# Shaping a minibinder against a sugar transporter subunit

The target is a IIA subunit from Lactobacillaceae, part of the phosphotransferase system (PTS) that bacteria use to import and phosphorylate sugars.

The binding site spans strands, loops and short helices, with hydrophobic side chains in the middle and acidic ones along the rim. The binder is a 63-residue, three-helix minibinder. All structures and outcomes here come from computational prediction, and none has been tested experimentally.

Target sequence: MLKLLKKKEKVLPIVSPVSGTYIELKDISDNVFASGAMGEGFAVLPTSEEILSPVKGKVTSIFPTKHAISIKSDLGPEILVHLGVDTVELEGKPFEQLIQENTKVNIGQPIMKMDIEKVKEMGKSTEVIVVLPGMDLLVNDSLKELSAGDEIGTITVSEDE

Starting binder: MKKLTWKEYKKEKKEIKEEVKEILKEYKGFSPKEQIKEVLSKINSNNILKRLIIKDLVKEFLK

In silico complex, binder last:
């Protein structure tokens, strides 16, 4: 009977991808995200246009419409950075890609630029949403107004026993 | 190295659309939150892009 020793999981920081107002998962203006069905997470109502990687890892996929980016964290699981709500419908128009797929990314490194004014003109909300399926998120107390790159908290992967 | 193209996105969405539709029939009368949870649980995908496609489909069906 062989019991594989699992690598002890580490705690890694997660930062705000933008400057703006912190939004708890339950208060996100998309019911699917707010329900937790896409995993733990948070959002930021942005006041800045450069979107930073909230984690150290590797950009694995950028949707053809550029409104969603997946990043494989250094812990292994992927996270999703979703730009605005229902913004797949904008066909990429407000987004400028700053990094290529399959590229290593440092925490706080720019990955996308979102034209906030354009998103609003096209009739969509601008919340920058971060979700972490398969991971636990520990959020710092009393988050409110954030600068891009400010620490939100820490992330871990659930261990099997 | 896999790249998610617009054609591949549409193909994946089309392939799972009928499954999502059938699951939602089983949960008629449940709250939207419960319906979403049940669809994601029954399809049981760890792929974050597939989960986002499922979310988009559920929103379309509940409109």
């Amino acid at each position: 009977m062989l019991k594989l020793l699992k690598k002890k999981e580490k705690v890694l920081p997660i930062v705000s991808p933008v400057s703006g107002t912190y939004i708890e998962l339950k208060d996100i203006s998309d019911n699917v995200f707010a329900s937790g069905a896409m995993g733990e997470g948070f959002a930021v109502l942005p006041t800045s246009e450069e979107i930073l990687s909230p984690v150290k890892g590797k950009v694995t996929s950028i949707f053809p419409t550029k409104h969603a980016i997946s990043i494989k964290s250094d812990l292994g699981p992927e996270i999703l950075v979703h730009l605005g709500v229902d913004t797949v419908e904008l066909e990429g128009k407000p987004f400028e890609q700053l990094i290529q797929e399959n590229t290593k990314v440092n925490i706080g490194q720019p990955i996308m630029k979102m034209d906030i004014e354009k998103v609003k003109e096209m009739g969509k909300s601008t919340e920058v949403i971060v979700v972490l399926p398969g991971m636990d998120l520990l959020v710092n107390d009393s988050l409110k107004e954030l600068s891009a790159g400010d620490e939100i908290g820490t992330i871990t992967v659930s261990e099997d026993e | 190295m896999k790249k998610l193209t617009w054609k591949e996105y549409k193909k994946e969405k089309k392939e799972i659309k009928e499954e999502v539709k059938e699951i939602l029939k089983e949960y008629k009368g449940f709250s939207p939150k419960e319906q979403i949870k049940e669809v994601l649980s029954k399809i049981n995908s760890n792929n974050i892009l597939k989960r986002l496609i499922i979310k988009d489909l559920v929103k379309e069906f509940l409109k």

Each design applies substitutions to the incumbent, the best binder so far, and is compared with it. Substituted positions always belong to the binder.

## Helices 1 and 3 on the hydrophobic patch

The first design is Y9M+R51I. In helix 1, Tyr9 rests on the target's Phe63. In helix 3, Arg51 lies against the target's Met38 and hydrogen-bonds to its Ala37 backbone. The pair is predicted to be harmful, so the starting binder stays. The variant has no reliable placement on the target, and either the lost ring or the lost hydrogen bond could be responsible.

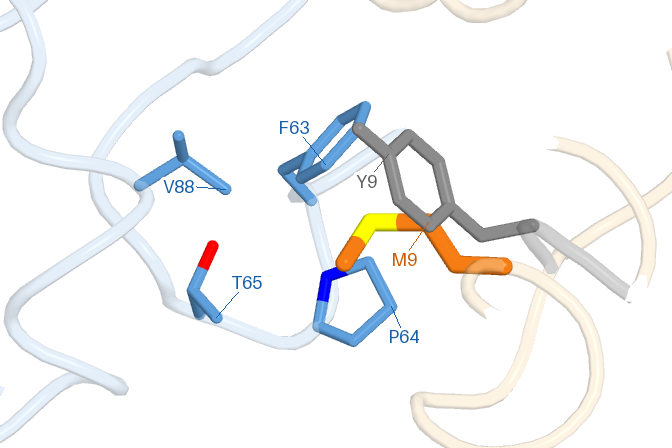
Y9M near the target's Phe63, Pro64, Thr65 and Val88, with the old side chain gray, the new one orange and target residues blue. These views use one predicted model apiece and draw its polar contacts as dashes; the text goes by what most predictions agree on, which may be fewer bonds.

I48W+K55S changes helix 3. Ile48 sits on the target's Glu78, Ile79, Leu80 and Pro133, while Lys55 forms a salt bridge with target Asp30 and leans on Val32, Phe33 and Met38. The modelled interface improves, making this the incumbent. Trp48 extends to the target's Met38, Ser70 and Val131 and hydrogen-bonds to the Glu78 backbone, whereas Ser55 only grazes Val32 and Met38. Broader coverage may outweigh the lost salt bridge, or the smaller serine may relieve crowding.

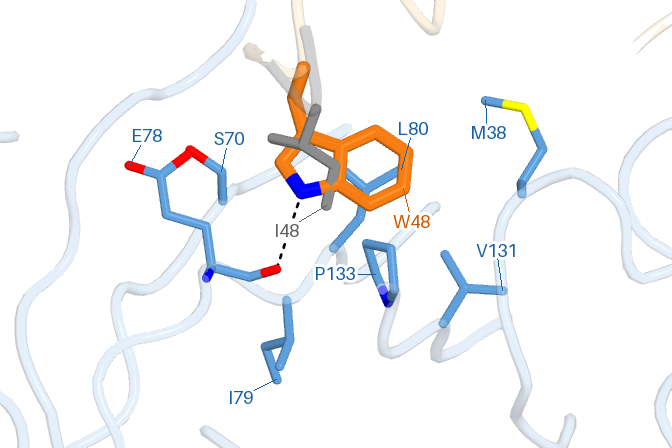
I48W among the target's Met38, Ser70, Glu78, Ile79, Leu80, Val131 and Pro133.

## The N-terminal loop and the helical core

L4E replaces a loop leucine that has no stable hold on the target in this incumbent. It is predicted to be harmless, with no gain, and is not kept. Glu4 makes no lasting contact either, which probably explains the tolerance.

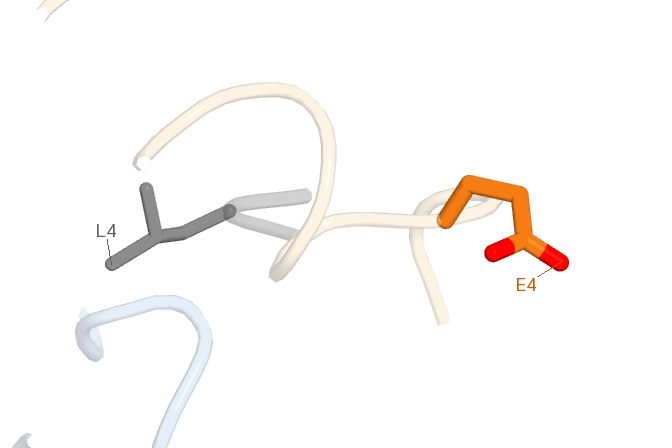
L4E, with the old binder laid onto the new pose and no target residue close enough to draw.

Next comes K3R+L4R+L40P+L52F. Lys3 and Leu4 make no steady target contact, Leu40 in helix 2 brushes the target's Ala37 and Met38, and Leu52 in helix 3 nestles against its Phe63, Leu80 and His82. The modelled interface deteriorates sharply, leaving no credible pose, and the design is dropped. Proline could disrupt helix 2, and phenylalanine could overfill the space at 52, but neither is tested alone.

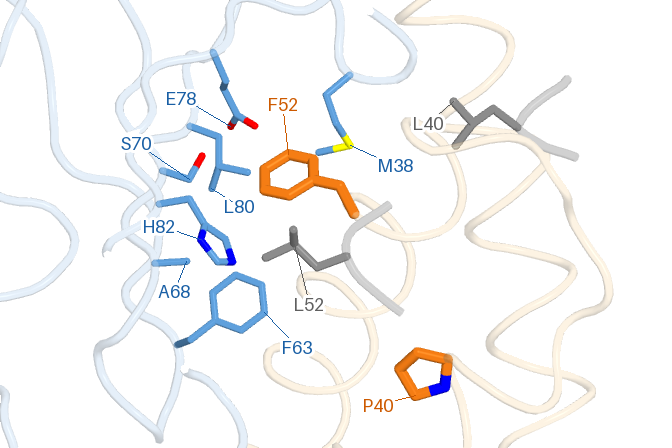
L52F and L40P, with target residues including Met38, Phe63, Leu80 and His82.

In W6M+L49M, Trp6 of helix 1 covers the target's Pro64, Thr65 and Val88, and Leu49 of helix 3 touches its Phe63. This design is superior by the score and takes over. Met6 keeps Pro64 and Thr65 but gives up Val88, and Met49 stays on Phe63. Flexible methionines may settle in more easily, though the contacts themselves offer no explanation.

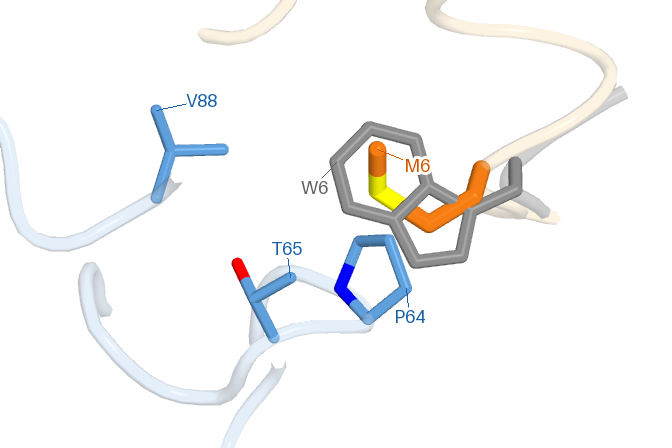
W6M beside the target's Pro64, Thr65 and Val88.

W48I restores the original isoleucine where Trp48 spreads from the target's Met38 across Leu80 to Pro133. The score is essentially level, so tryptophan stays. Ile48 returns to Glu78, Ile79, Leu80 and Pro133 without the backbone hydrogen bond, and Met49 picks up the target's Ala68. The big ring's extra reach seems dispensable here.

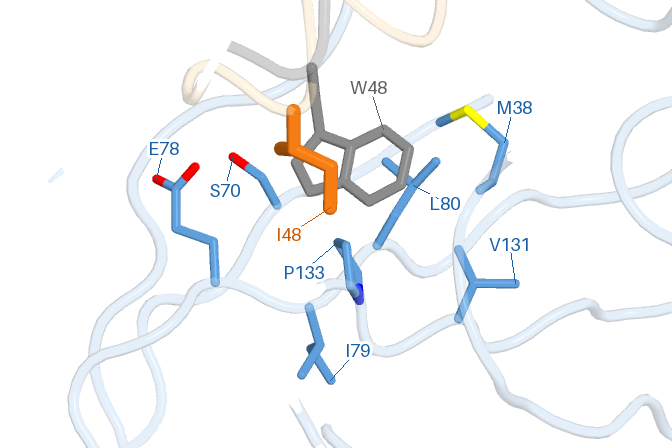
W48I amid the target's Met38, Ser70, Glu78, Ile79, Leu80, Val131 and Pro133.

## Helix 2 and the acidic rim

L40F enlarges a helix 2 leucine that now rests on the target's Met38. It is predicted to boost binding and is carried forward. Phe40 spans the target's Val32, Ala37 and Met38, a nonpolar surface that a broad ring probably covers better. Nearby, the binder's Arg51 regains its hydrogen bond to the Ala37 backbone, and Ile36 shifts from Ala37 toward Asn31 and Ser35.

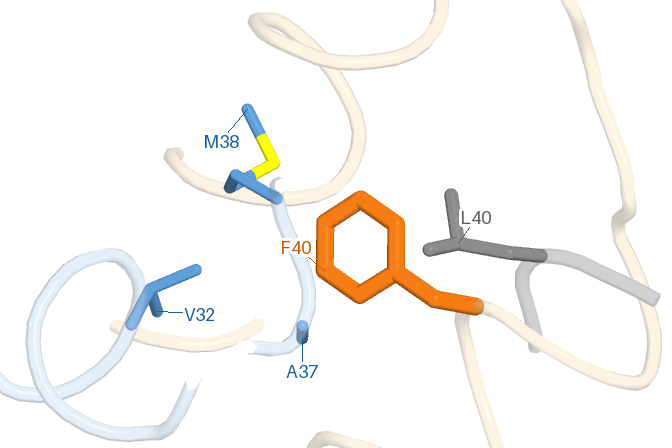
L40F against the target's Val32, Ala37 and Met38.

K59M acts near the end of helix 3, where Lys59 lies along the target's Asp30 and Val32 and forms salt bridges with Asp30 and Asp86. The result is inferior by the score and is set aside. Met59 preserves the packing but cannot pair with the aspartates, which suggests that the positive charge matters.

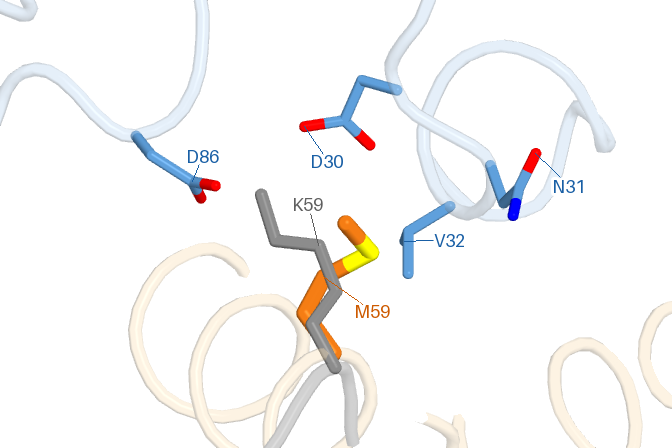
K59M near the target's Asp30, Asn31, Val32 and Asp86.

## Around the target's Pro64 and Ala37

L4F+R51M replaces Leu4, now resting on the target's Phe63 and Pro64, and Arg51, which engages its Ala37 backbone and Met38. Predicted binding hardly moves, and the incumbent stands. Phe4 covers the same residues as leucine, while Met51 keeps Met38 without the hydrogen bond. That bond may be optional, unless the two substitutions offset each other.

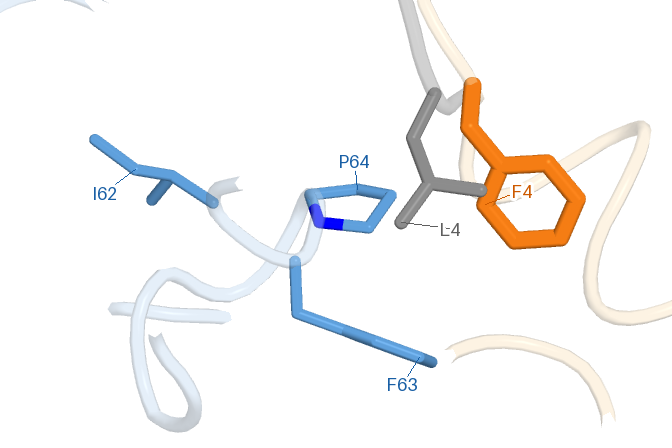
L4F beside the target's Ile62, Phe63 and Pro64.

F40Y adds a hydroxyl to the ring lying over the target's Val32, Ala37 and Met38. The modelled interface is about as good as before, and phenylalanine is retained. Tyr40 has the same partners and gains no hydrogen bond to the target, so the ring appears to be what counts.

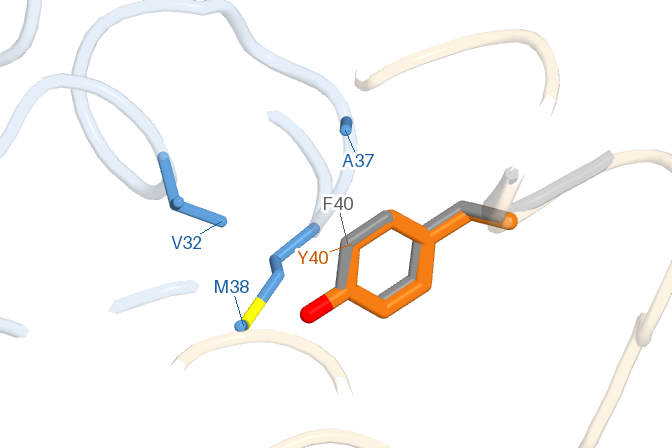
F40Y over the target's Val32, Ala37 and Met38.

L4Y+K37H+R51M+D56I ranges across the interface. Leu4 meets the target's Phe63 and Pro64, Lys37 in helix 2 skims its Ser35 and Ala37, Arg51 holds its Ala37 backbone and Met38, and Asp56 in helix 3 only just reaches its Val88. The set is predicted to be helpful and becomes the incumbent. Tyr4 lies on Pro64, and Met51 on Met38. His37 settles onto Ser35 and Ala37 and hydrogen-bonds to the Ser35 backbone, while Ile56 gives Val88 a hydrophobic partner in place of a charge. Both look like sensible gains, although the credit belongs to the set.

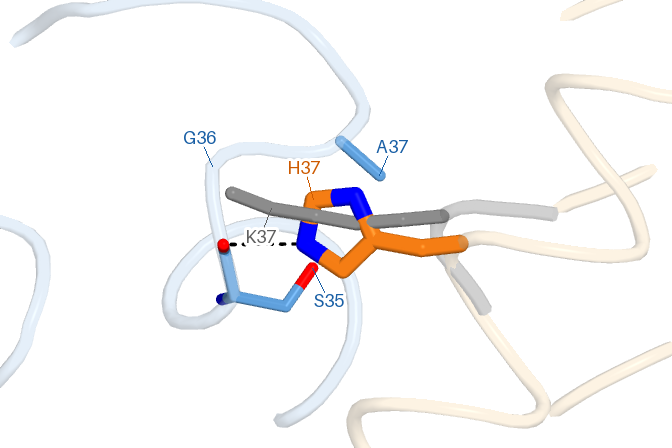
K37H alongside the target's Ser35, Gly36 and Ala37.

## The end of helix 3

S55A+K59M alters Ser55, which touches the target's Val32, and Lys59, which bridges to its Asp30 and Asp86. The pair is predicted to diminish binding greatly and is discarded. No dependable pose emerges. Losing the charge is a likely contributor, given K59M alone, but alanine's share is unknown.

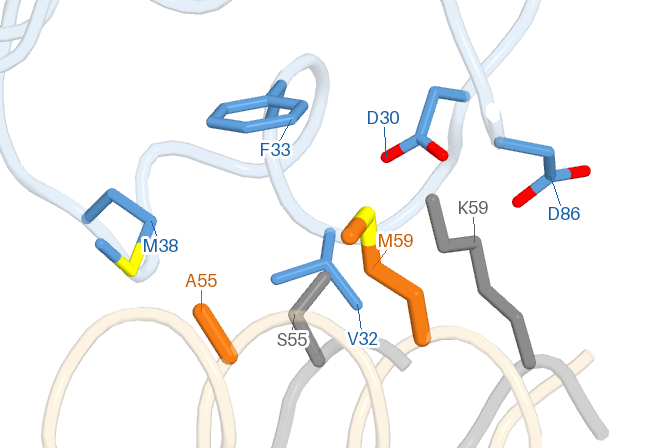
K59M and S55A near the target's Asp30, Val32, Phe33, Met38 and Asp86.

## Position 4 and the strand surface

In Y4V+M49N, Tyr4 starts on the target's Pro64 and Met49 on its Phe63. The modelled interface deteriorates severely, and the incumbent is unchanged. The variant cannot be placed with confidence. Valine may be too short to replace the ring, and polar asparagine is an unlikely partner for Phe63.

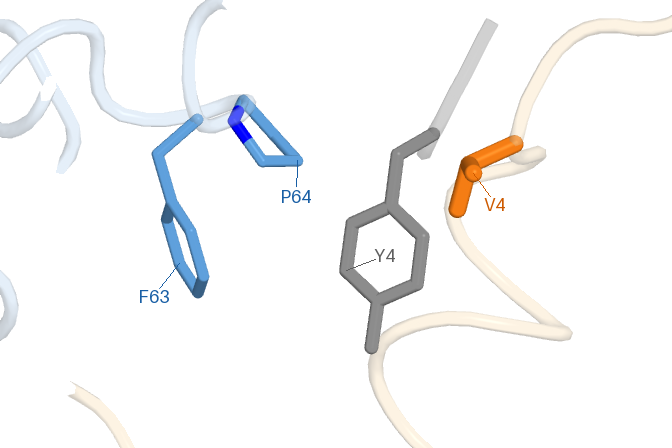
Y4V by the target's Phe63 and Pro64, with the variant laid onto the earlier design's pose.

Y4L puts the starting leucine back in place of the tyrosine on the target's Pro64. It is far inferior by the score, yields no trustworthy pose and is not kept. Aromatic rings often stack well on proline, but earlier incumbents managed with Leu4, and even Glu4 was tolerated. Any reliance on tyrosine therefore seems specific to this background, and the contacts do not show why.

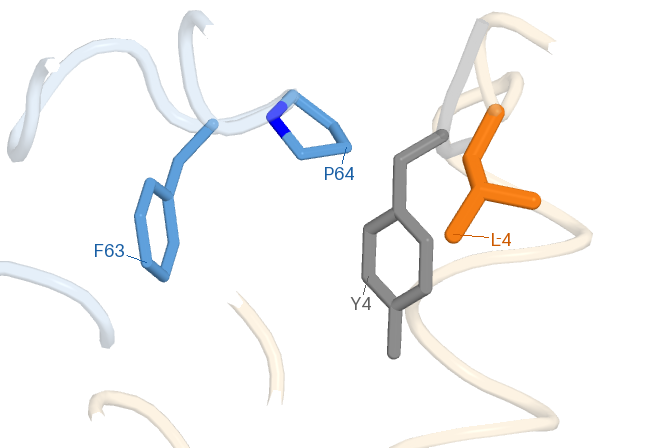
Y4L next to the target's Phe63 and Pro64.

W48I is tried again on the current incumbent, where Trp48 still covers the target's Met38, Ser70, Glu78, Ile79, Leu80, Val131 and Pro133 but lacks its hydrogen bond. This time the substitution is predicted to be helpful, and it is adopted. Ile48 keeps to Glu78, Ile79, Leu80 and Pro133. Around it, the binder's Met49 reaches Ser70, Met51 reaches Pro133 and Leu52 meets His82. The smaller side chain may let these neighbors, including the methionine absent from the earlier attempt, seat more closely.

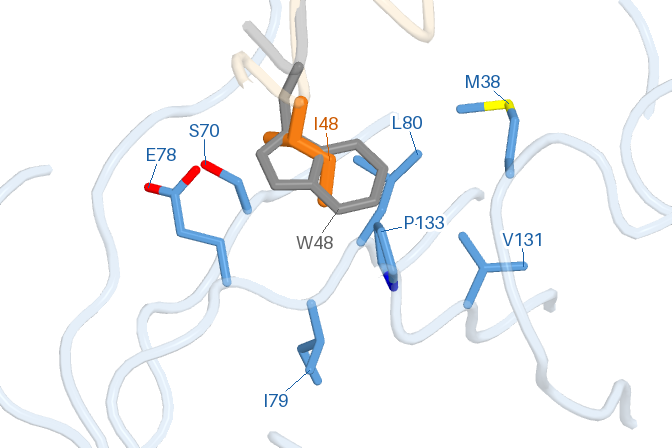
W48I with the target's Met38, Ser70, Glu78, Ile79, Leu80, Val131 and Pro133.

## The periphery and the start of helix 2

K14E+F30K+V58I+F61E changes Val58, which touches the target's Val32, along with Lys14 in helix 1, Phe30 in a loop and Phe61 in helix 3, none of which steadily meets the target. The combination is predicted to be harmless but no better, and is left behind. Ile58 remains on Val32 and the new charges make no lasting contacts, so the interface probably sees little difference.

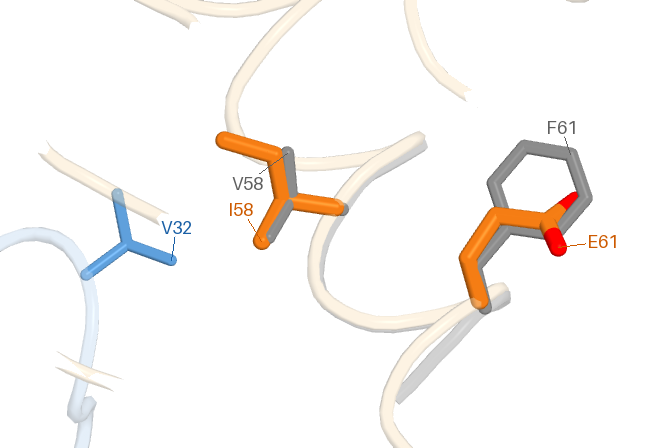
V58I and F61E, with the target's Val32.

Y4N+I36K replaces Tyr4, now on the target's Phe63 and Pro64, and Ile36 of helix 2, on its Asn31 and Val32. Predicted binding drops steeply, so the incumbent holds. Asn4 loses its footing on the target, Lys36 only skims its partners, and the binder's Lys33 and His37 both let go of Ser35. Polar replacements may loosen two regions at once, though their effects cannot be separated.

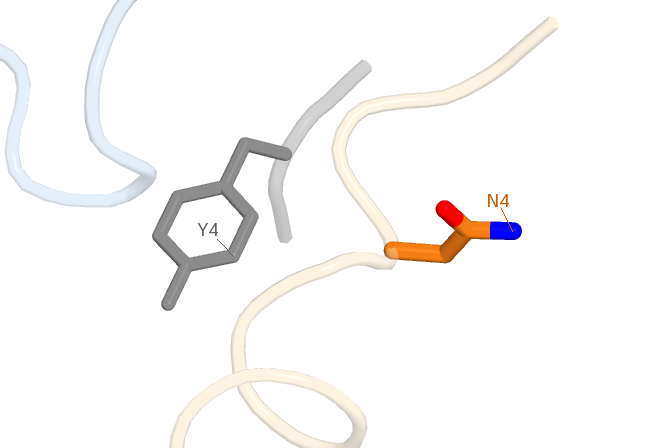
Y4N, with the old binder laid onto the new pose and no target residue near enough to show.

## What this target wants

The best design overall is the incumbent produced by the second W48I. It carries L4Y+W6M+K37H+L40F+L49M+R51M+K55S+D56I, has a confidently modelled interface and is far superior to the start by the score.

Final binder: MKKYTMKEYKKEKKEIKEEVKEILKEYKGFSPKEQIHEVFSKINSNNIMKMLIISILVKEFLK

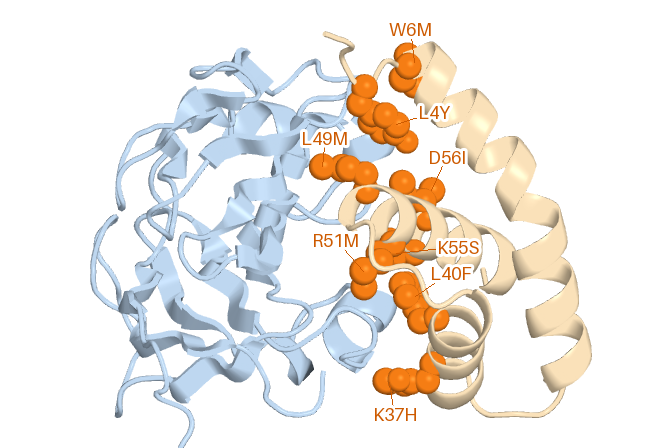
The whole final complex, with the target pale blue, the binder pale orange and side chains that differ from the start as orange spheres.

The predictions favor a hydrophobic face on helix 3. The binder's Ile48, Met49, Met51 and Leu52 cover the target's Met38, Phe63, Leu80, His82 and Pro133, and Ile56 meets its Val88. At 48, compact isoleucine matches or beats tryptophan, depending on its surroundings.

On helix 2, they favor an aromatic ring at 40 over the target's Val32, Ala37 and Met38, flanked by nonpolar Ile36 and by His37, which hydrogen-bonds to the Ser35 backbone. Near the N terminus, the binder's Tyr4, Met6 and Tyr9 cover the target's Phe63 to Thr65 stretch, with tyrosine at 4 strongly preferred in the later designs. At the rim, a positive Lys59 is favored for pairing with the target's Asp30 and Asp86.

The predictions argue against neutralizing position 59 or shrinking Tyr4 in this background. From combined substitutions only, they also caution against polar residues at 36 or 49, proline at 40, a bulkier residue at 52 and losing the ring at 9.